# Side-chain preferences of a minibinder against a bacterial DNA repair methyltransferase

The target was a bacterial methylated-DNA--[protein]-cysteine S-methyltransferase, with the sequence: MLSNKIIRKTPFGPVCIIWSVSKDHPRIIQIMLSRPGLSAENRVSQLFPESKISSCAEIDHVASSIRAYLEGEDITFHLNLVDLSPFSRFQQSVLRAQHAIPRGKVSTYGLIAVHVGAPGGARAVGNVMATNPYPLIIPCHRTVLSDCRLGGFQSGITMKKALLTHEGVMFDQNGRVVCRQLHYD

The starting design was a minibinder of 66 residues: MNEFDDLLTPEQLKKVKEAYYKRRDRLRSKFLKENPEDSKENEAELKEIMASVKTQYLRIKKDLAE

Folding the sequences together gives this model.
Amino acid sequence: MLSNKIIRKTPFGPVCIIWSVSKDHPRIIQIMLSRPGLSAENRVSQLFPESKISSCAEIDHVASSIRAYLEGEDITFHLNLVDLSPFSRFQQSVLRAQHAIPRGKVSTYGLIAVHVGAPGGARAVGNVMATNPYPLIIPCHRTVLSDCRLGGFQSGITMKKALLTHEGVMFDQNGRVVCRQLHYD
Amino acid sequence: MNEFDDLLTPEQLKKVKEAYYKRRDRLRSKFLKENPEDSKENEAELKEIMASVKTQYLRIKKDLAE
């Protein structure tokens, strides 16, 4: 499959957007964040070795919005360049519920599971988040464990905490999120 | 997932499946060779790679069915 990429420097290392044109519209295939010891560029070379550096107005705008968000700006991301239809019904419902969690709020894997009609499905929700191809646009960093510990994040727990801190989320002395009301509770 | 399989010819489906399995196995082998340590970080990255390969396969099937 021929795909395009754009790379944007950010305070958390490079971010890459892999995209293609589908039915005359750009579609984001995957957002690649950097992680400690593994740059987004290296991850892209491994997964999408045939991708070519190319951009368009819509993709440039998303890349600029990602950088602005990572610099601390209040950015709203929309799903208009994302196609969820290849995912299962359950995966789509989880990703949409995650996208709907507002800046400054958090939910838990268990609350999302109940919200999407799968009570007891917290582990399955966690698996969807761990492999979310659209981090930041679908803000998987806004979901925490039932006891309000951060849990994991694709680019590591330090970035997760930094993103939640930009969003005004507070932490106690044990590193648990302090939130008066969890989203979907 | 089977939603798209019924819309492809047997030849299209065979070709796309063969390409998927070949890419999956190649990327898994390459990653394990380059990252031999049994760590949670490596396990998580391999999981993300395998999920990405599967998602691209499903997207290719959807695009061919259209």
């Amino acid at each position: 499959m021929l795909s395009n990429k754009i790379i944007r420097k950010t305070p958390f290392g490079p971010v890459c957007i892999i995209w293609s044109v589908s039915k005359d519209h750009p579609r984001i295939i995957q957002i690649m964040l950097s992680r400690p010891g593994l740059s987004a560029e290296n991850r892209v070379s491994q997964l999408f070795p045939e991708s070519k550096i190319s951009s368009c107005a819509e993709i440039d705008h998303v890349a600029s919005s990602i950088r602005a968000y990572l610099e601390g700006e209040d950015i709203t991301f929309h799903l208009n360049l994302v196609d969820l239809s290849p995912f299962s019904r359950f995966q789509q419902s989880v990703l949409r519920a995650q996208h709907a969690i507002p800046r400054g709020k958090v939910s838990t894997y268990g609350l999302i599971a109940v919200h999407v009609g799968a009570p007891g499905g917290a582990r399955a929700v966690g698996n969807v988040m761990a492999t979310n191809p659209y981090p930041l646009i679908i803000p998987c960093h806004r979901t925490v464990l039932s006891d309000c510990r951060l849990g994991g994040f694709q680019s590591g727990i330090t970035m997760k905490k930094a993103l939640l801190t930009h969003e005004g989320v507070m932490f106690d002395q044990n590193g648990r999120v302090v939130c008066r009301q969890l989203h979907y509770d | 997932m089977n939603e798209f399989d019924d819309l492809l010819t047997p030849e299209q489906l065979k070709k796309v499946k063969e390409a998927y399995y070949k890419r999956r196995d190649r990327l898994r082998s390459k990653f394990l060779k380059e990252n031999p340590e049994d760590s949670k970080e490596n396990e998580a990255e391999l999981k993300e790679i395998m999920a990405s390969v599967k998602t691209q396969y499903l997207r290719i099937k959807k695009d061919l069915a259209e």

The site combined a basic patch, formed by target Arg35 and Arg43, with a largely nonpolar surface that included Met1, Ile29, Met32, Leu47 and Phe48. It also took in the target loop from Asp83 to Ser88 and parts of the stretch from Asn127 to Tyr134. The binder met this site mainly through its second helix.

Each trial applied one or more mutations to the best design so far, termed the template, and was judged against it. All structures and outcomes described here were computed, and none was measured.

## The first helix and the surface around target Leu47

Trial 1 combined Phe4 to Met, Arg23 to Leu and Gln56 to Ser. In this variant, predicted recognition of the target was far poorer. In the template, binder Phe4 had grazed target Ser85, Arg23 had hydrogen-bonded to the backbone of target Leu47, and Gln56 had rested against target Met1 and Phe48. The variant could not be placed reliably on the target, and the loss could not be assigned to any one mutation. The template was retained.

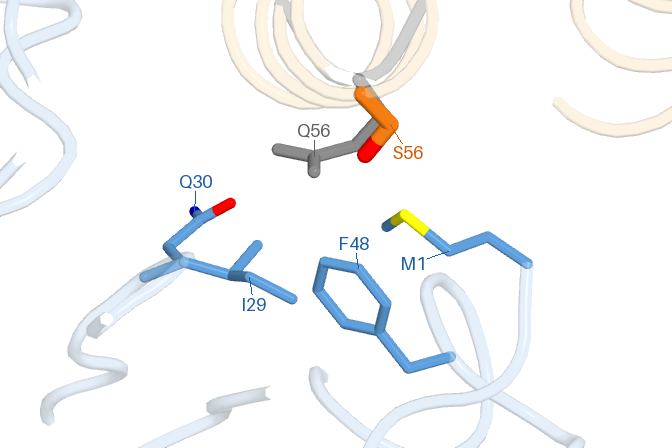
Gln56 to Ser, with the variant laid onto the template's pose, showing the old side chain in gray, the new one in orange, and target Met1, Ile29, Gln30 and Phe48 in blue. Each close-up shows one of several predicted models, with close polar atoms joined by dashes; the discussion ignores those that don't recur across predictions.

Trial 2 changed Arg23 to Lys, which appeared in the calculations to boost binding. The lysine gave up the hydrogen bond to target Leu47 and only brushed that residue. Elsewhere, binder Phe4 settled against target Pro86, while binder Lys62 lost its salt bridge to target Asp83. These mixed changes did not clearly explain the gain. Lys23 was carried forward.

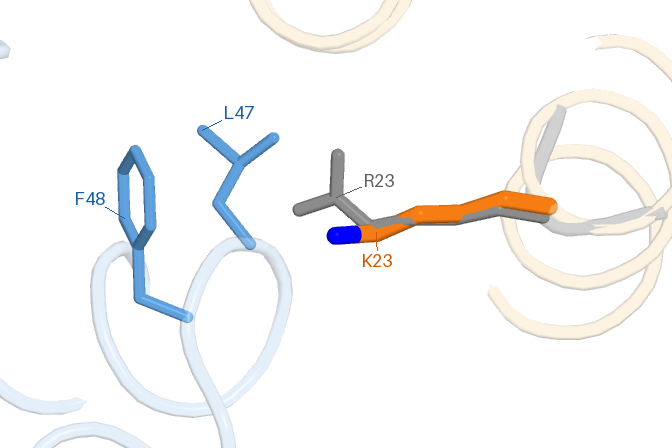
Arg23 to Lys, beside target Leu47 and Phe48.

## Along the target loop around Pro86

Trial 3 brought together Phe4 to Tyr, Glu45 to Arg and Arg59 to Glu. The mutant was classified as strongly affinity-reducing in the prediction and was discarded. Binder Phe4 had lain against target Pro86, Glu45 had paired with target Arg35 and Arg43, and Arg59 had paired with target Asp83. No dependable model of the new complex emerged. Both charge reversals could have turned attraction into repulsion, although this trial did not separate their effects from that of the tyrosine.

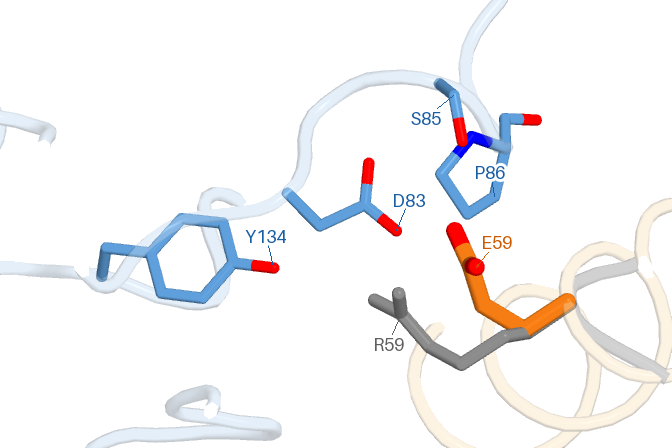
Arg59 to Glu, with the variant laid onto the template's pose, near target Asp83, Ser85, Pro86 and Tyr134.

In trial 4, Arg59 to Pro, computed binding to the target was severely impaired, and the template stood. Besides its salt bridge, the arginine had made a hydrogen bond to the backbone of target Asp83 and touched target Pro86. The variant had no trustworthy docked position. Proline lacks the amide hydrogen needed within a helix, so it probably distorted the binder's main contact helix as well as removing those interactions.

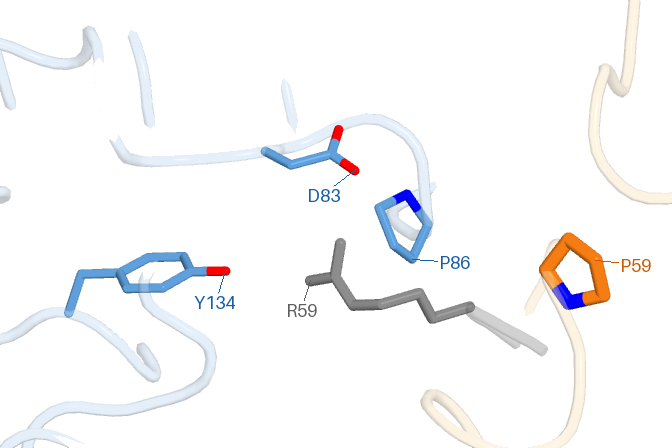
Arg59 to Pro, with the variant superimposed on the template's pose, near target Asp83, Pro86 and Tyr134.

Trial 5 changed Glu3 to Lys in the binder's N-terminal loop. Our calculations indicated that this was roughly neutral toward complex formation. The glutamate had made no persistent contact, whereas the lysine hydrogen-bonded to the backbone of target Ser85 and Phe87. Binder Lys62 also regained its salt bridge to target Asp83 and met target Pro86. Exposed polar contacts compete with water, which may explain why these brought no clear benefit. The mutation was not adopted from this trial.

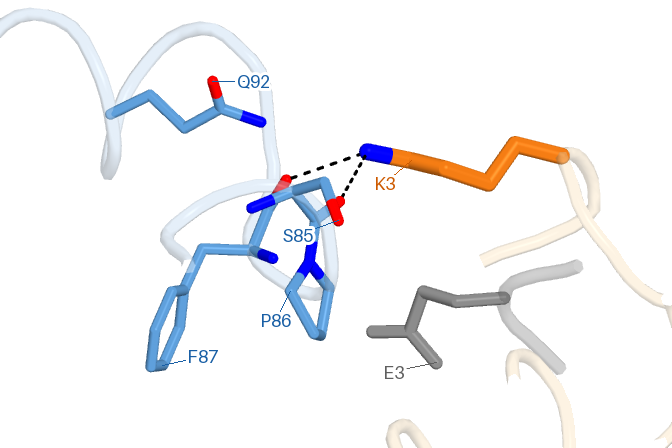
Glu3 to Lys, with the old binder laid onto the new pose, beside target Ser85, Pro86, Phe87 and Gln92.

In trial 6, the Thr55 to Tyr variant was predicted to engage the target about as strongly as the template did. From the second helix, the threonine had contacted target Phe87. Tyrosine kept that contact, reached target Pro133 and formed a hydrogen bond with target Gln91. The position apparently had room for a ring without rewarding it, and the template was unchanged.

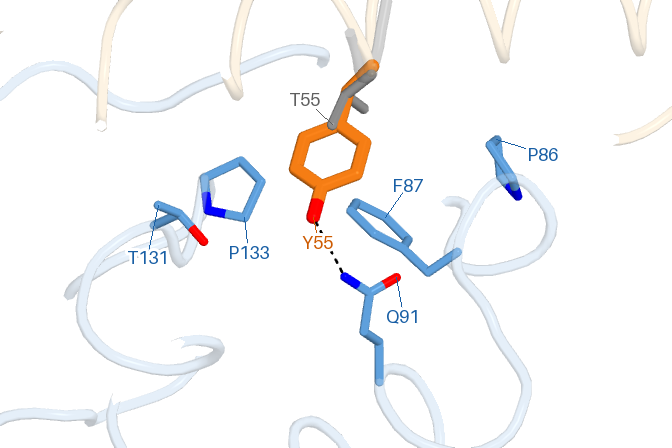
Thr55 to Tyr, among target Pro86, Phe87, Gln91, Thr131 and Pro133.

## The second helix and the target's arginines

Trial 7 introduced Glu45 to Arg alone. In this variant, modelled recognition of the target was far poorer, so Glu45 stayed. The glutamate had formed salt bridges with target Arg35 and Arg43 and leaned on target Leu38. The arginine merely skimmed target Arg35 and Leu38, and a new salt bridge from binder Glu41 to target Arg35 did not compensate. A long, positive side chain probably suited this basic patch badly, an effect that could have been enough to account for trial 3.

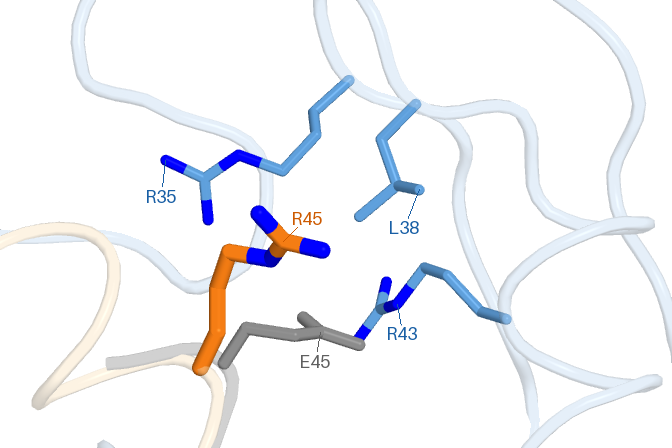
Glu45 to Arg, facing target Arg35, Leu38 and Arg43.

Trial 8 changed Glu48 to Phe, which, according to the predictions, appeared to strengthen binding. The glutamate had also paired with target Arg35 and Arg43, and had touched target Gln154. The ring gave up the salt bridges and lay against target Met32, Arg43 and Gln154. An aromatic face can pack well on both methionine and arginine, and burying it plausibly cost less than stripping water from a carboxylate. Farther along the helix, binder Gln56 left target Met1 and bonded to the backbone of target Leu47, while binder Arg59 came close to target Arg27. This variant became the template.

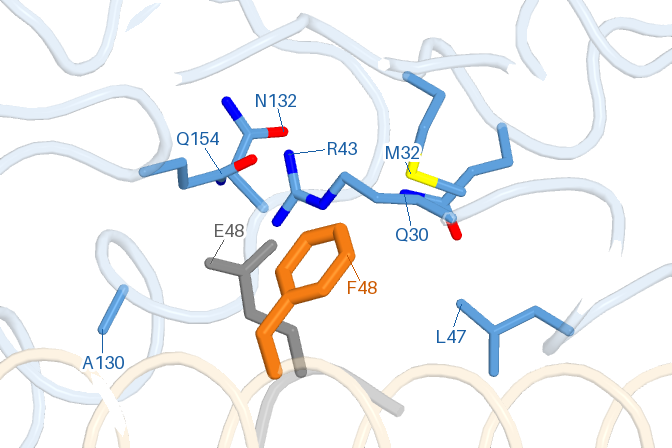
Glu48 to Phe, with nearby target residues including Met32, Arg43 and Gln154.

The mutant in trial 9, Arg59 to Ile, was computationally classified as affinity-enhancing. In the current template, the arginine had contacted target Ile29 and Pro86 and hydrogen-bonded to target Tyr134, but it also lay against the like-charged target Arg27. Isoleucine nestled against target Met1, Ile29 and Pro86. In addition, binder Thr55 reached target Pro133, Gln56 returned to target Met1, and Lys62 paired with target Asp83. The gain probably reflected relief of repulsion by a nonpolar residue that, unlike proline, preserved the helix. Ile59 was kept.

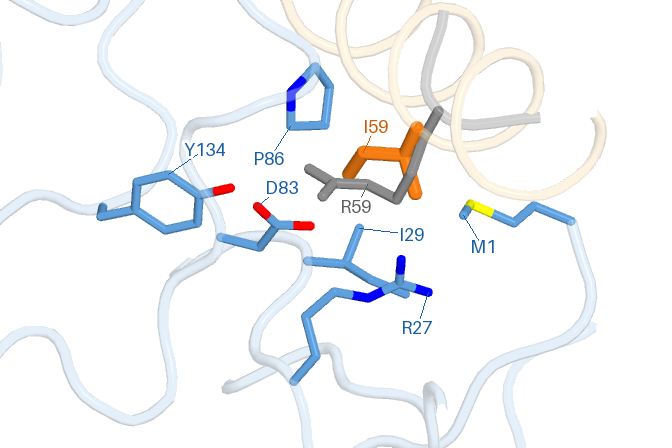
Arg59 to Ile, with target Met1, Arg27, Ile29, Asp83, Pro86 and Tyr134.

Under Glu45 to Tyr, in trial 10, predicted binding to the target was impaired. The tyrosine lay along target Arg35 and hydrogen-bonded to it, but the salt bridges and the contact with target Leu38 were gone. Binder Thr55 also slipped away from target Pro133. The bulky ring may have fitted the patch poorly and shifted the helix. The template kept its glutamate.

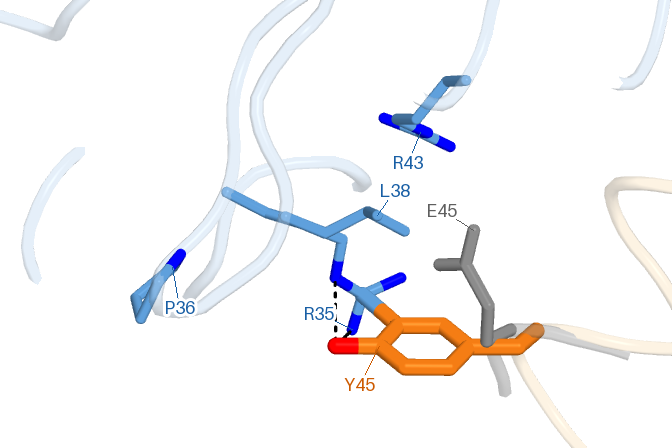
Glu45 to Tyr, beside target Arg35, Pro36, Leu38 and Arg43.

## The nonpolar centre and its margins

For trial 11, our calculations indicated that Thr55 to Leu was essentially neutral toward complex formation. Leucine touched target Phe87 and Pro133, as threonine had, while binder Ile59 lost contact with target Pro86. As with tyrosine, a larger side chain seemed to offer little by itself, and the template remained as it was.

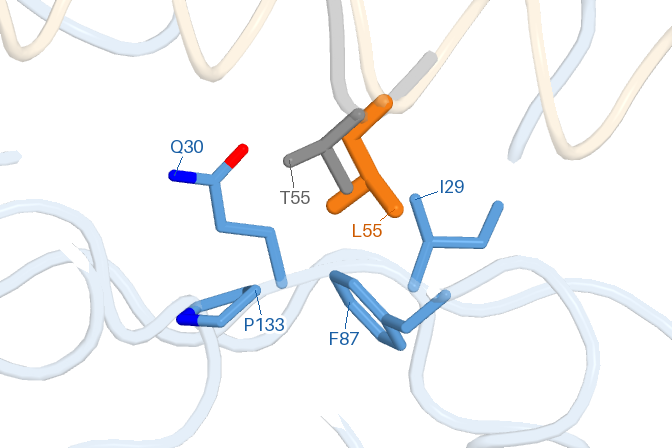
Thr55 to Leu, near target Ile29, Gln30, Phe87 and Pro133.

Trial 12 combined Glu3 to Lys, Thr55 to Leu and Ile60 to Thr. This variant was predicted to engage the target more strongly than the template did. Binder Glu3 had only grazed target Arg89, whereas Lys3 bonded to the backbone of target Ser85 and Phe87 and lay against target Pro86. Binder Leu55 added target Pro86 to the contacts made by threonine, and Thr60 largely withdrew from target Met1, on which the isoleucine had rested. Binder Ile59 and Lys62 both parted from target Pro86.

Leu55 alone had been neutral on this template, and Lys3 on an earlier one, but Thr60 had not been tested alone. The benefit could therefore not be credited to a single mutation. All three were carried forward.

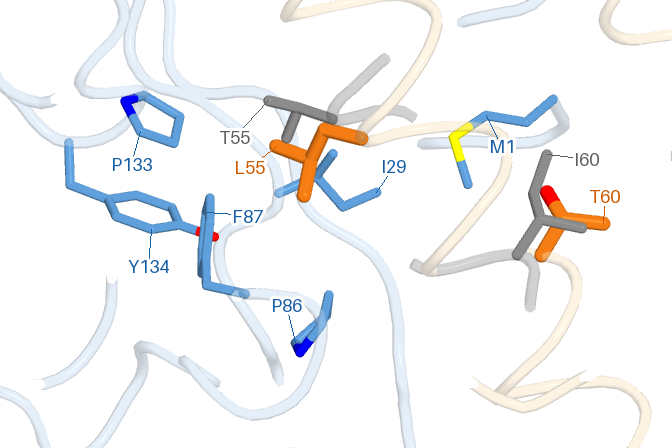
Thr55 to Leu and Ile60 to Thr, with target Met1, Ile29, Pro86, Phe87, Pro133 and Tyr134.

In the Glu45 to Gly variant of trial 13, computed recognition of the target was intact. Glycine made no lasting contact, having shed the salt bridges to target Arg35 and Arg43 and the packing against target Leu38. Those interactions thus seemed dispensable, at least in this template. By inference, arginine and tyrosine had done harm more through the charge or bulk they added than through removal of the glutamate. Glycine brought no gain and was not adopted.

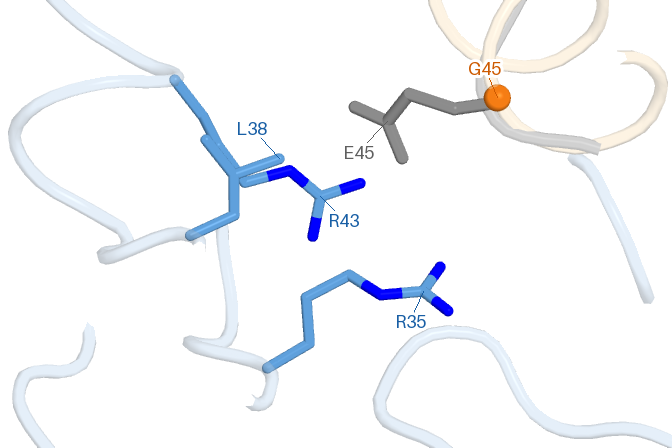
Glu45 to Gly, opposite target Arg35, Leu38 and Arg43.

Trial 14 joined Glu45 to Lys, Ser52 to Met and Ile59 to Met, which together appeared to compromise modelled binding. Binder Lys45 placed a positive charge near target Arg35. Binder Met52 lost the serine's hydrogen bond to target Gln30, while retaining contact with target Leu47 and reaching target Phe48. Binder Met59 touched target Arg27 as well as Met1 and Ile29, and the binder's own Phe48 separated from target Arg43. Repulsion at position 45 would agree with trial 7, but either methionine might have contributed. None of the mutations was kept.

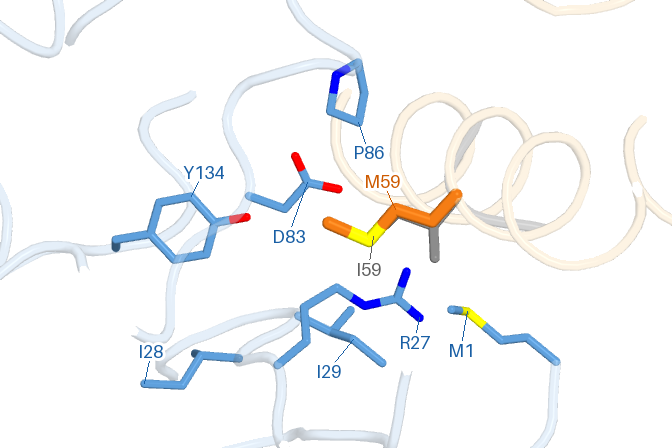
Ile59 to Met, with surrounding target residues including Met1, Arg27, Ile29 and Pro86.

The mutant in trial 15, Leu27 to Pro, was classified by prediction as strongly affinity-reducing and was set aside. The leucine, in the first helix, had made only glancing contact with target Gln46 and Leu47, and proline made no stable contact. Binder Lys3 also lost its hydrogen bonds to target Ser85 and Phe87, and binder Phe4 left target Pro86. These distant losses suggested that proline had disturbed the helix that positioned the N-terminal loop.

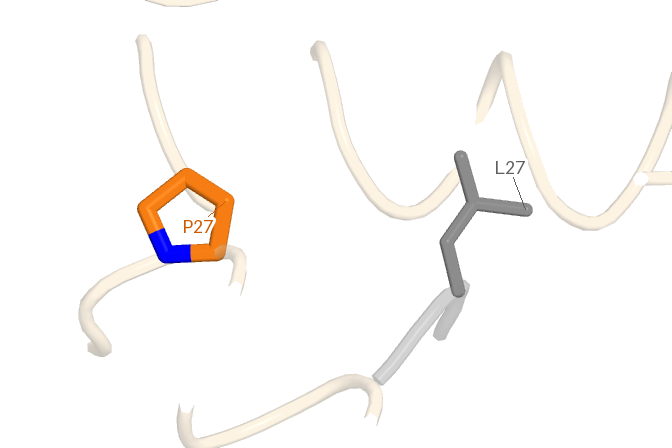
Leu27 to Pro, with the old binder laid onto the new pose and no target residue near enough to be drawn.

## The interface as a whole

The best design was that of trial 12, whose predicted binding was far better than that of the starting design and whose interface was modelled with confidence. It carried Glu3 to Lys, Arg23 to Lys, Glu48 to Phe, Thr55 to Leu, Arg59 to Ile and Ile60 to Thr.

Its sequence was: MNKFDDLLTPEQLKKVKEAYYKKRDRLRSKFLKENPEDSKENEAELKFIMASVKLQYLITKKDLAE

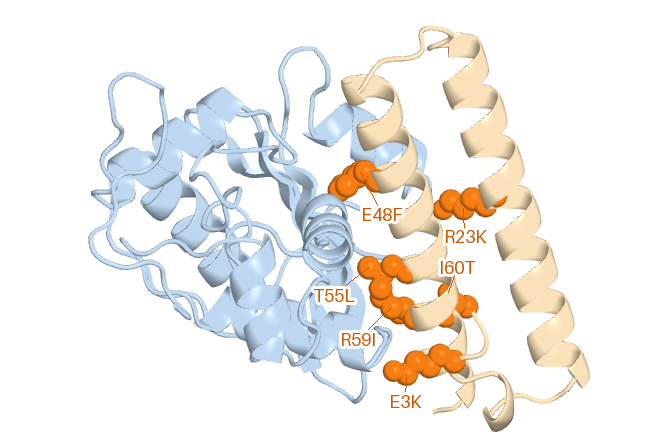
The final complex, with the target in pale blue, the binder in pale orange and the side chains that differ from the start as orange spheres.

The predictions favored an interface carried by the binder's second helix, with an aromatic ring at position 48 against target Met32 and Arg43, and a nonpolar side chain such as isoleucine at 59 against target Met1 and Ile29. They preferred lysine to arginine at binder position 23. Position 55 accepted threonine, tyrosine or leucine beside target Phe87, and Lys3, Leu55 and Thr60 were favored as a set. Binder Lys47, Ser52, Gln56, Lys62, Asp63 and Glu66 supplied polar contacts in the final model, although their individual worth was not established.

At binder position 45, the predictions tolerated glutamate or glycine but disfavored positive or bulky side chains facing target Arg35 and Arg43. They also weighed heavily against proline within either helix, even at a position that scarcely met the target.